The target is an XRE-family HTH domain transcriptional regulator from an unclassified Thermoactinomyces.

Target sequence: MEIFSERLRKLRELRGWTQKEVAEALHVDRKTVTGYESSGRTPRERDILVNLVKLFNTTSDYLFGITDDPSPRREQTMEEKLENDPYLQGILKQIESNRRFTEDKKKELRKQMIELYIQGLSDVD

Starting minibinder: MKEEEEEEEEEKQFLKNFMKLAMRLERRFERRLKRIAESSPENSEEVRKLKRRILEKQEKFYERLRRIAEDYFSQ

Co-folded model of the target and the binder:
Amino acid sequence: MEIFSERLRKLRELRGWTQKEVAEALHVDRKTVTGYESSGRTPRERDILVNLVKLFNTTSDYLFGITDDPSPRREQTMEEKLENDPYLQGILKQIESNRRFTEDKKKELRKQMIELYIQGLSDVD
Amino acid sequence: MKEEEEEEEEEKQFLKNFMKLAMRLERRFERRLKRIAESSPENSEEVRKLKRRILEKQEKFYERLRRIAEDYFSQ
Repeated sequence: MEIFSERLRKLRELRGWTQKEVAEALHVDRKTVTGYESSGRTPRERDILVNLVKLFNTTSDYLFGITDDPSPRREQTMEEKLENDPYLQGILKQIESNRRFTEDKKKELRKQMIELYIQGLSDVD
Repeated sequence: MKEEEEEEEEEKQFLKNFMKLAMRLERRFERRLKRIAESSPENSEEVRKLKRRILEKQEKFYERLRRIAEDYFSQ
């Protein structure tokens, strides 16, 4: 079992992501993520690796087995967690760009989405 | 006509992304409950209190999901 594959799978499952969702976040085919987790393939592009590190709030050193500590060099603030989730940011952008919503409606929907996200990340983990 | 099609596609895309995010976050509650069941089968009072707290947070999460959907589609 390749260390990269094992650690990627563990982080993904712990954070509630499917392989398909990871693939969509990275803009790759699902088979690519499956290959990372099953066959010891690693990202060939630096941008994919950087995005994986951000997505899972970890380090390349952890993923490649240089350290056993999965923690990022610095714990992300909640603001940073929000900014680094492409699904959340995509939804917030869709709300903001909706020409049929008043500014008050946009503001309230964005607030509710952020509160939903924070509730879903609650310390029950 | 073109405007209506763009509106339908916009709503469809929002719902798709919203449901994907919601399901991902929901899986976190399910994983926590599963870990408790696996690690603390004795169902002590402390375990029951912890389960109740998680279920209460899950219910509040569902309430907000419904509110967002209602607000998005109310015009």

All structures, and every verdict on whether a mutation helped, hurt or preserved binding, were computed rather than measured.

## Design 1

Arg27Gln+Arg67His+Ile68Gly changed both binder helices. In helix 1, Arg27 had paired with target Glu21; in helix 2, Arg67 had paired with target Glu108, and Ile68 had rested against target Gln112, Met113 and Leu116.

The mutations were predicted to compromise affinity severely, and no reliable complex emerged. Glycine removes a hydrophobic side chain and destabilizes helices, making Ile68Gly a plausible but unisolated cause.

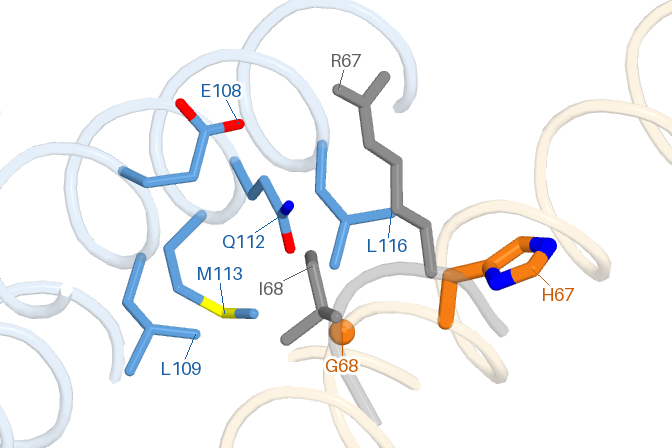
Ile68Gly and Arg67His near target Glu108, Gln112, Met113 and Leu116, with old side chains gray, new ones orange and target residues blue. The close-ups each come from a single predicted structure, whose polar contacts are dashed; the text follows the consensus of the predictions, so the two can differ.

## Design 2

In Glu3Pro+Glu10Met+Lys57His, Glu3 had no lasting contact, Glu10 had grazed target Asn98 and Arg100, and Lys57 in helix 2 had leaned on target Val124.

Introducing these left predicted affinity about unchanged. Met10 met target Asn98 and His57 hydrogen-bonded to the target Gln119 backbone, while binder Ile54 lost Val124. These small changes may have cancelled, and the starting design remained the baseline.

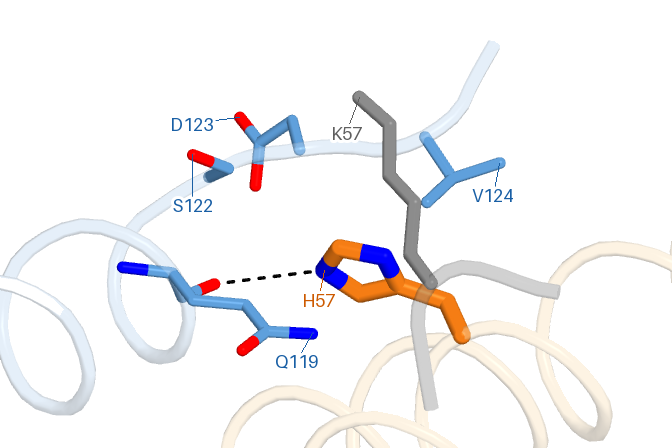
Lys57His near target Gln119, Ser122, Asp123 and Val124.

## Design 3

Asn17Pro+Arg28Glu+Arg64Met replaced three polar interface residues. Asn17 had touched target Ile91 and Gln94, Arg28 had bonded to the target Gly120 backbone, and Arg64 had formed a salt bridge with target Glu115.

This combination strongly disfavored binding in the model, which found no dependable pose. A mid-helix proline probably distorted helix 1, and Glu28 may have been repelled by the target's acidic tail.

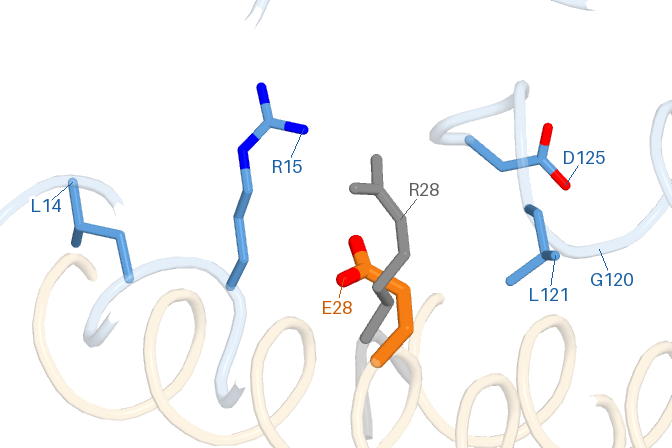
Arg28Glu near target Arg15, Gly120, Leu121 and Asp125.

## Design 4

Glu10Lys+Arg24Lys+Arg32His lay along helix 1. Glu10 had been marginal, Arg24 had contacted target Gly16, Trp17 and Asp85, and Arg32 had packed and hydrogen-bonded at target Val124.

The mutations were predicted to spare affinity, so the baseline stood. Lys24 kept the Asp85 salt bridge and His32 still lay against Val124. Positive charge at 24 may matter more than arginine's shape.

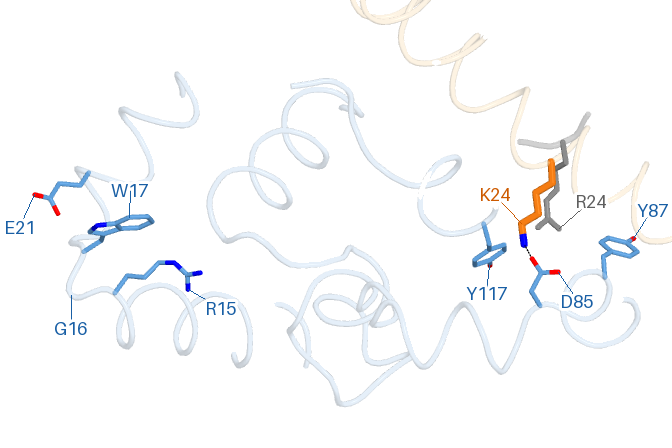
Arg24Lys near target Gly16, Trp17, Asp85 and Tyr87.

## Design 5

Of the binder residues replaced in Lys2Pro+Arg27Lys+Arg53Lys, only Arg27 had steady partners, target Gly16 and Glu21.

Introducing them made little difference to computed affinity, and the baseline stayed. None of the new residues held a contact, and binder Arg31 also let go of target Glu13. These exposed polar interactions seemed dispensable, perhaps because water competes well for them.

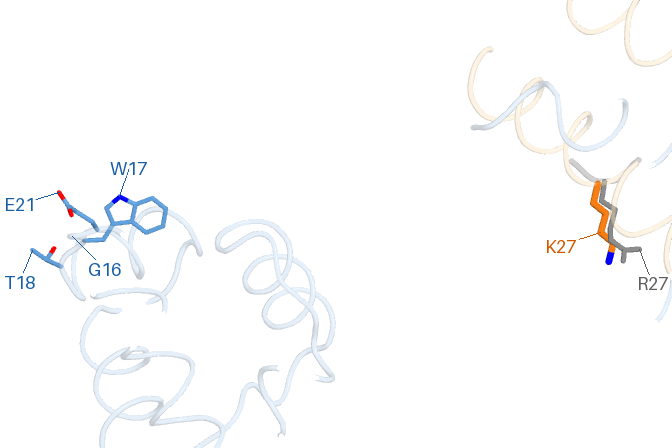
Arg27Lys near target Gly16, Trp17, Thr18 and Glu21.

## Design 6

Glu10Ala+Arg32Gln shortened two helix 1 side chains. Glu10 had skimmed target Asn98 and Arg100, while Arg32 had reached target Val124.

The pair favored predicted binding and became the baseline. Gln32 kept the Val124 backbone hydrogen bond, and Ala10 only brushed target Gln94. Binder Gln13, Phe18 and Leu25 gained packing on target Gln94, Ile91 and Leu121 respectively, though some other contacts faded. Helix-friendly alanine or a subtle reseating of the helix could explain the gain.

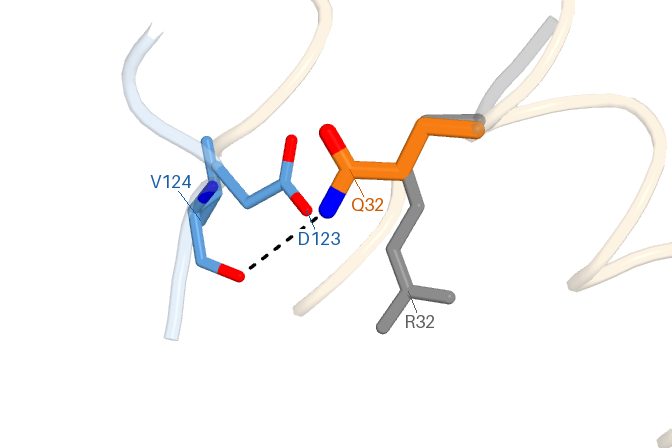
Arg32Gln beside target Asp123 and Val124.

## Design 7

In Ala10Tyr+Arg24Asn+Leu65Tyr, Ala10 had sat near target Gln94, Arg24 had paired with target Asp85, and Leu65 in helix 2 had touched target Leu116.

The mutations were expected to compromise affinity badly. Asn24 reached target Trp17 but lost the salt bridge, and neither tyrosine found a new partner. Since lysine had been tolerated at 24, the missing charge was a reasonable suspect.

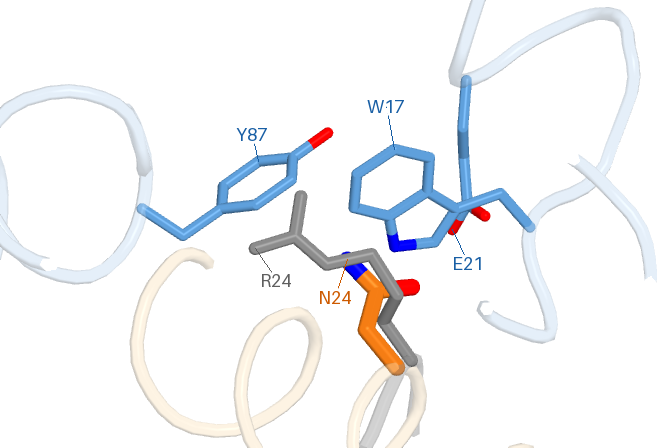
Arg24Asn near target Trp17, Glu21 and Tyr87, with the old binder overlaid on the new pose.

## Design 8

Phe18Val+Gln32Leu+Arg64Val altered Phe18, which had lain against target Ile91 and Met113; Gln32, bonded to target Val124; and Arg64, which had contacted target Glu115 and Leu116.

Introducing them decreased predicted affinity. Both valines still packed against the target, but the hydrogen bond at 32 and salt bridge at 64 were gone. Valine also fills less space than phenylalanine and suits helices poorly, so any of the three could have contributed.

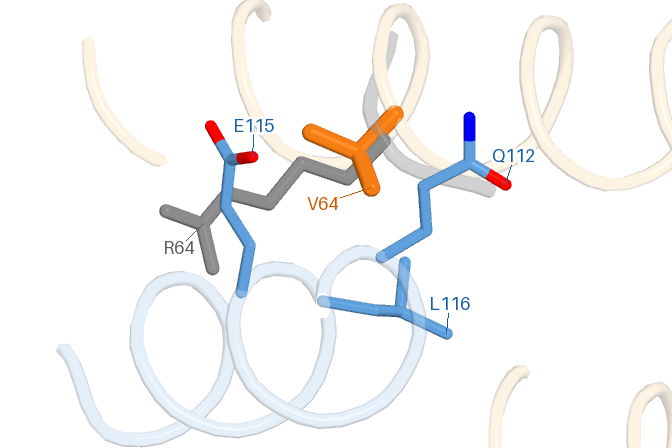
Arg64Val near target Gln112, Glu115 and Leu116, with the old binder overlaid on the new pose.

## Design 9

Before Gln13Met+Arg53Lys+Lys60Phe, binder Gln13 had rested on target Gln94, Arg53 had bonded to the target Asp125 backbone, and Lys60 had grazed target Gln119.

The set disfavored modelled binding. Met13 kept its contact, Lys53 had none, and Phe60 remained peripheral. Arg53Lys had been tolerated earlier, but this baseline had a hydrogen bond there to lose. An aromatic ring with nothing to bury against may also have hurt.

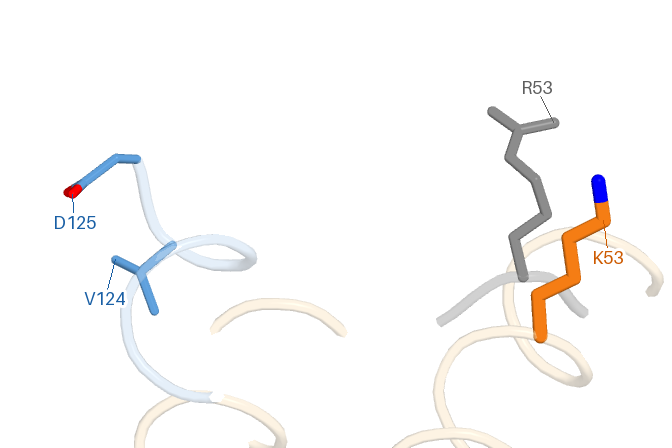
Arg53Lys near target Val124 and Asp125.

## Design 10

In Lys20Asn+Lys60Tyr+Leu65Ile, helix 1's Lys20 had lain on target Tyr87, Lys60 had skirted target Gln119, and Leu65 had met target Leu116.

These mutations were predicted to compromise affinity. All three contacts persisted, and Asn20 added a hydrogen bond to target Glu24. However, binder Leu25 lost target Tyr117 and Ile54 lost target Val124. Asparagine and isoleucine favor helices less than the residues they replaced, which may have loosened the fit.

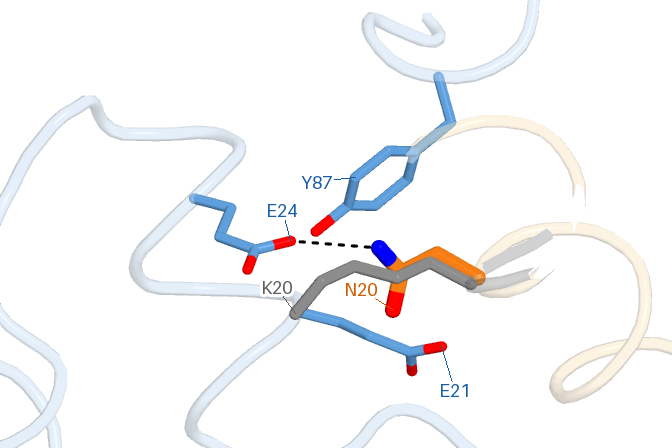
Lys20Asn near target Glu21, Glu24 and Tyr87, with the old binder overlaid on the new pose.

## Design 11

Lys60Ala+Asp71Leu changed helix 2, where Lys60 had hardly reached target Gln119 and Asp71 had bonded through its backbone to target Lys105.

Introducing the pair left predicted affinity essentially unchanged, and it was not kept. Leu71 retained that bond and added packing on target Glu108 and Leu109. Losses elsewhere, including binder Lys57's hold on Gln119, possibly offset this.

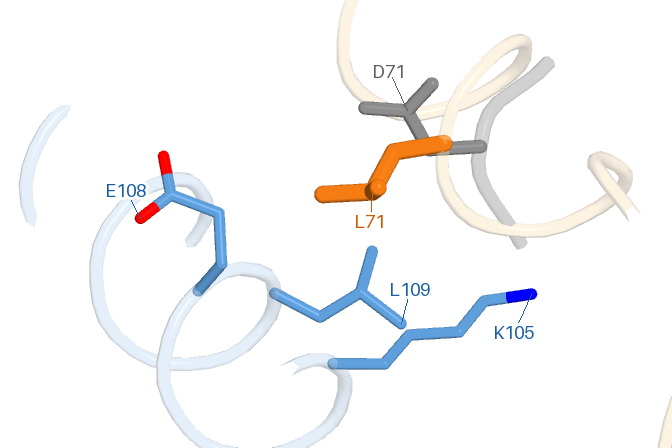
Asp71Leu near target Lys105, Glu108 and Leu109.

## Design 12

Asn17Gln+Phe18Ala+Arg28Gln changed the middle of helix 1. Asn17 had touched target Tyr87 and Ile91, Phe18 target Ile91 and Met113, and Arg28 target Gly120, Leu121 and Asp123.

The combination heavily disfavored computed binding. Gln17 still packed on Ile91, but Ala18 scarcely reached it and Gln28 disengaged. Binder Leu21 and Leu25 lost packing too, suggesting that removing the phenyl ring undermined the surrounding hydrophobic patch.

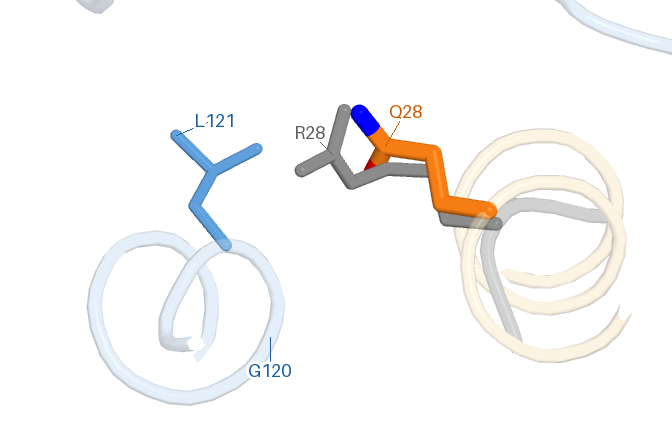
Arg28Gln near target Gly120 and Leu121, with the old binder overlaid on the new pose.

## Design 13

In Phe14Arg+Leu21Gln+Arg28Ser, Phe14 had covered target Ile91, Leu21 had nestled among target Leu88, Ile91 and Tyr117, and Arg28 had held the target around Gly120 and Asp123.

The mutations were predicted to compromise affinity drastically, leaving no trustworthy pose. Polar side chains at 14 and 21 probably had to shed water against a greasy surface offering little in return.

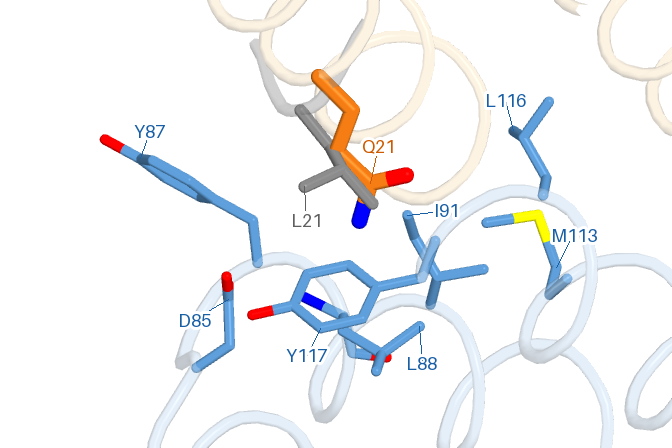
Leu21Gln near target Leu88, Ile91 and Tyr117, with the variant overlaid on the baseline's pose.

## Design 14

Ala10Ile+Gln32Thr+Tyr72His replaced Ala10 near target Gln94, Gln32 at target Val124, and Tyr72, which had packed against target Ile95 and Phe101 from the end of helix 2.

Introducing them sharply decreased expected affinity. Ile10 gained packing on target Gln94 and Ser97, but Thr32 lost the backbone hydrogen bond and His72 kept only Phe101. The smaller, more polar ring probably covered that hydrophobic spot poorly, and two β-branched residues may have strained helix 1.

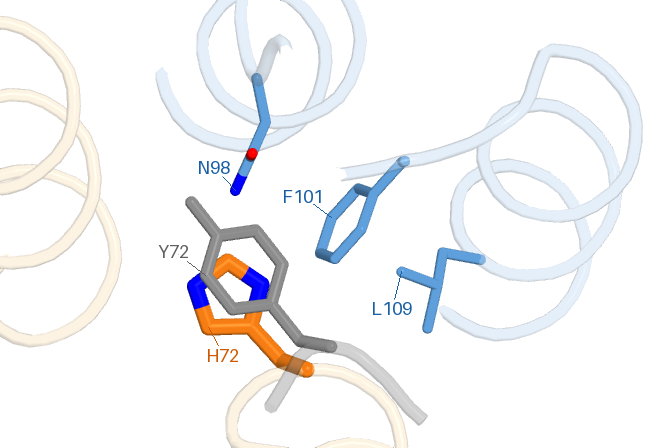
Tyr72His near target Asn98, Phe101 and Leu109, with the old binder overlaid on the new pose.

## Design 15

Leu50Arg+Arg67Tyr+Asp71Leu ran along helix 2. Leu50 had touched target Val124, Arg67 had no stable partner in this baseline, and Asp71 had only its backbone bond to target Lys105.

The trio favored binding in the prediction and became the baseline. Tyr67 hydrogen-bonded to target Glu108 and lay on Gln112, Leu71 packed on target Glu108 and Leu109, and Arg50 hovered near target Val124 and Asp125. Because Leu71 had brought no gain in design 11, the benefit likely needed Tyr67 or the positive charge near the acidic tail.

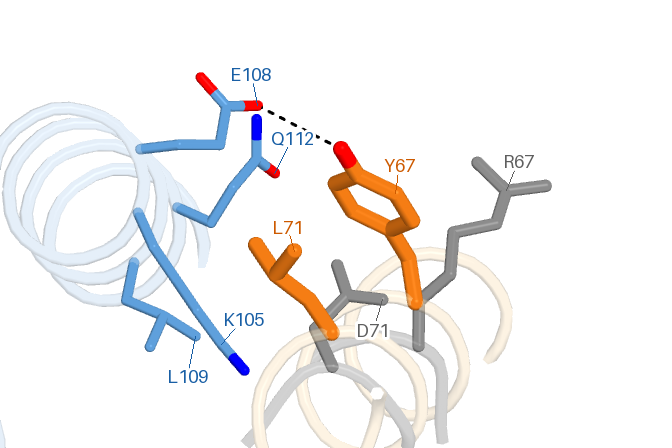
Asp71Leu and Arg67Tyr near target Lys105, Glu108, Leu109 and Gln112.

## Design 16

In Asn17Leu+Leu21Ala+Lys60Ala, Asn17 had contacted target Tyr87 and Ile91, Leu21 target Leu88, Ile91 and Tyr117, and Lys60 only the fringe of target Gln119.

The mutations were predicted to boost affinity and were carried forward as the baseline. Leu17 packed on target Gly90 and Ile91, Ala21 kept only Tyr117, and binder Leu25 gained target Leu116. Ala60 remained peripheral. Leucine at 17 plausibly covered Ile91 better than asparagine, while a small nonpolar residue one turn along let the helix settle.

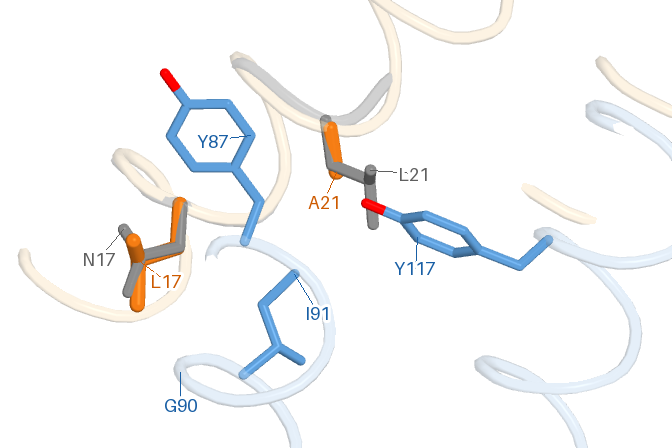
Leu21Ala and Asn17Leu near target Tyr87, Gly90, Ile91 and Tyr117, with the old binder overlaid on the new pose.

## Design 17

Glu6Gln+Arg28Gln neutralized two helix 1 charges. Glu6 had paired with target Arg99; Arg28 had paired with target Asp123 and bonded to the backbone of target Gly120 and Leu121.

Introducing them left computed affinity about the same, so the baseline stayed. Gln6 made no steady contact and Gln28 merely brushed Gly120. Arg28 thus looked dispensable here despite its contacts, which points toward Phe18Ala as the larger problem in design 12.

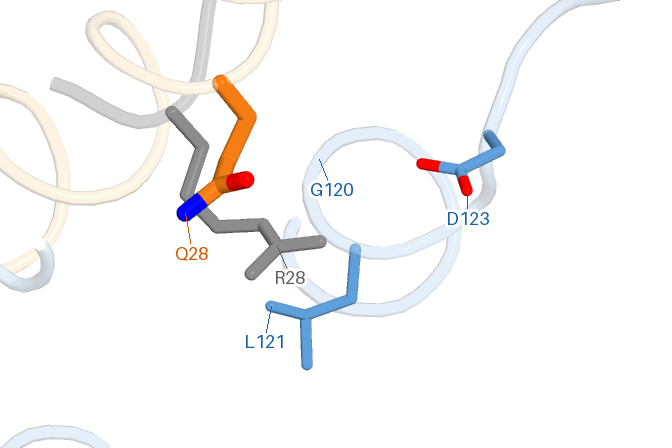
Arg28Gln near target Gly120, Leu121 and Asp123.

## Design 18

In Glu4Ser+Phe14His+Arg24Asn, Glu4 had grazed target Arg100, Phe14 had packed on target Ile91, and Arg24 had engaged target Trp17, Tyr87 and Asp85.

The set strongly disfavored predicted binding. Ser4 touched nothing steadily, His14 shifted to target Gln94 and Ile95, and Asn24 again lost the salt bridge. Binder Glu7 also released target Arg100. Losing both the Ile91 cover and the Asp85 pairing was the likely cause.

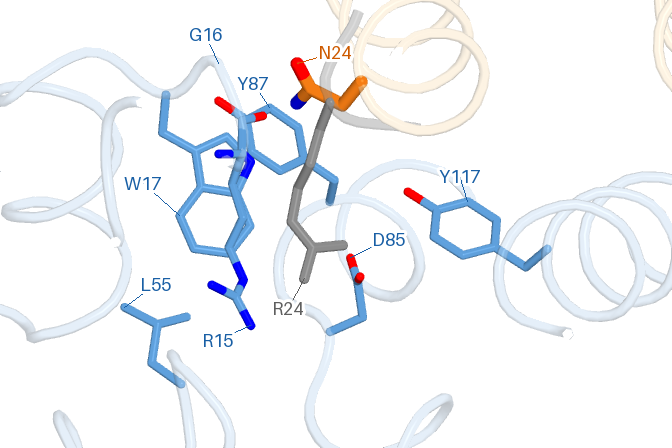
Arg24Asn near target Trp17, Asp85 and Tyr87.

## What the predictions favor

Design 16 was the best overall, with far better predicted binding than the start. It carried Glu10Ala+Asn17Leu+Leu21Ala+Arg32Gln+Leu50Arg+Lys60Ala+Arg67Tyr+Asp71Leu.

Final sequence: MKEEEEEEEAEKQFLKLFMKAAMRLERRFERQLKRIAESSPENSEEVRKRKRRILEKQEAFYERLRYIAELYFSQ

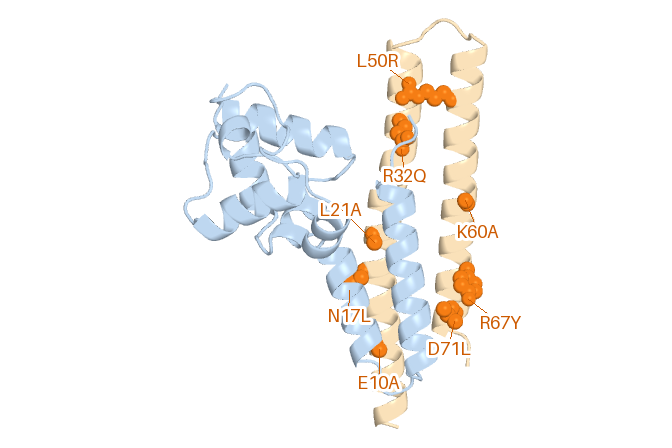
The final complex, with the target pale blue, the binder pale orange and side chains differing from the start as orange spheres.

Mutations always came in groups, so individual preferences remain inferences. The predictions favored a nonpolar center: binder Phe14, Leu17, Phe18, a small Ala21 and Leu25 against target Ile91, Met113 and Tyr117, with Phe61, Leu65 and Ile68 around target Leu116. Tyr67, Leu71 and Tyr72 extended this cover toward target Phe101, Glu108 and Leu109.

At the rim, they favored a positive residue at binder position 24 for target Asp85, glutamine at 32 for the target Val124 backbone, and probably Arg64 near target Gln112 and Glu115. Alanine suited 10 and 60, while the charges at 6 and 28 and the arginine at 27 looked negotiable.

The changes to avoid, judging by the designs predicted to bind worse, were polar residues at 14 or 21, smaller ones at 18 or 72, asparagine at 24, aromatics at the peripheral positions 10 and 60, and proline or glycine within the contacting helices.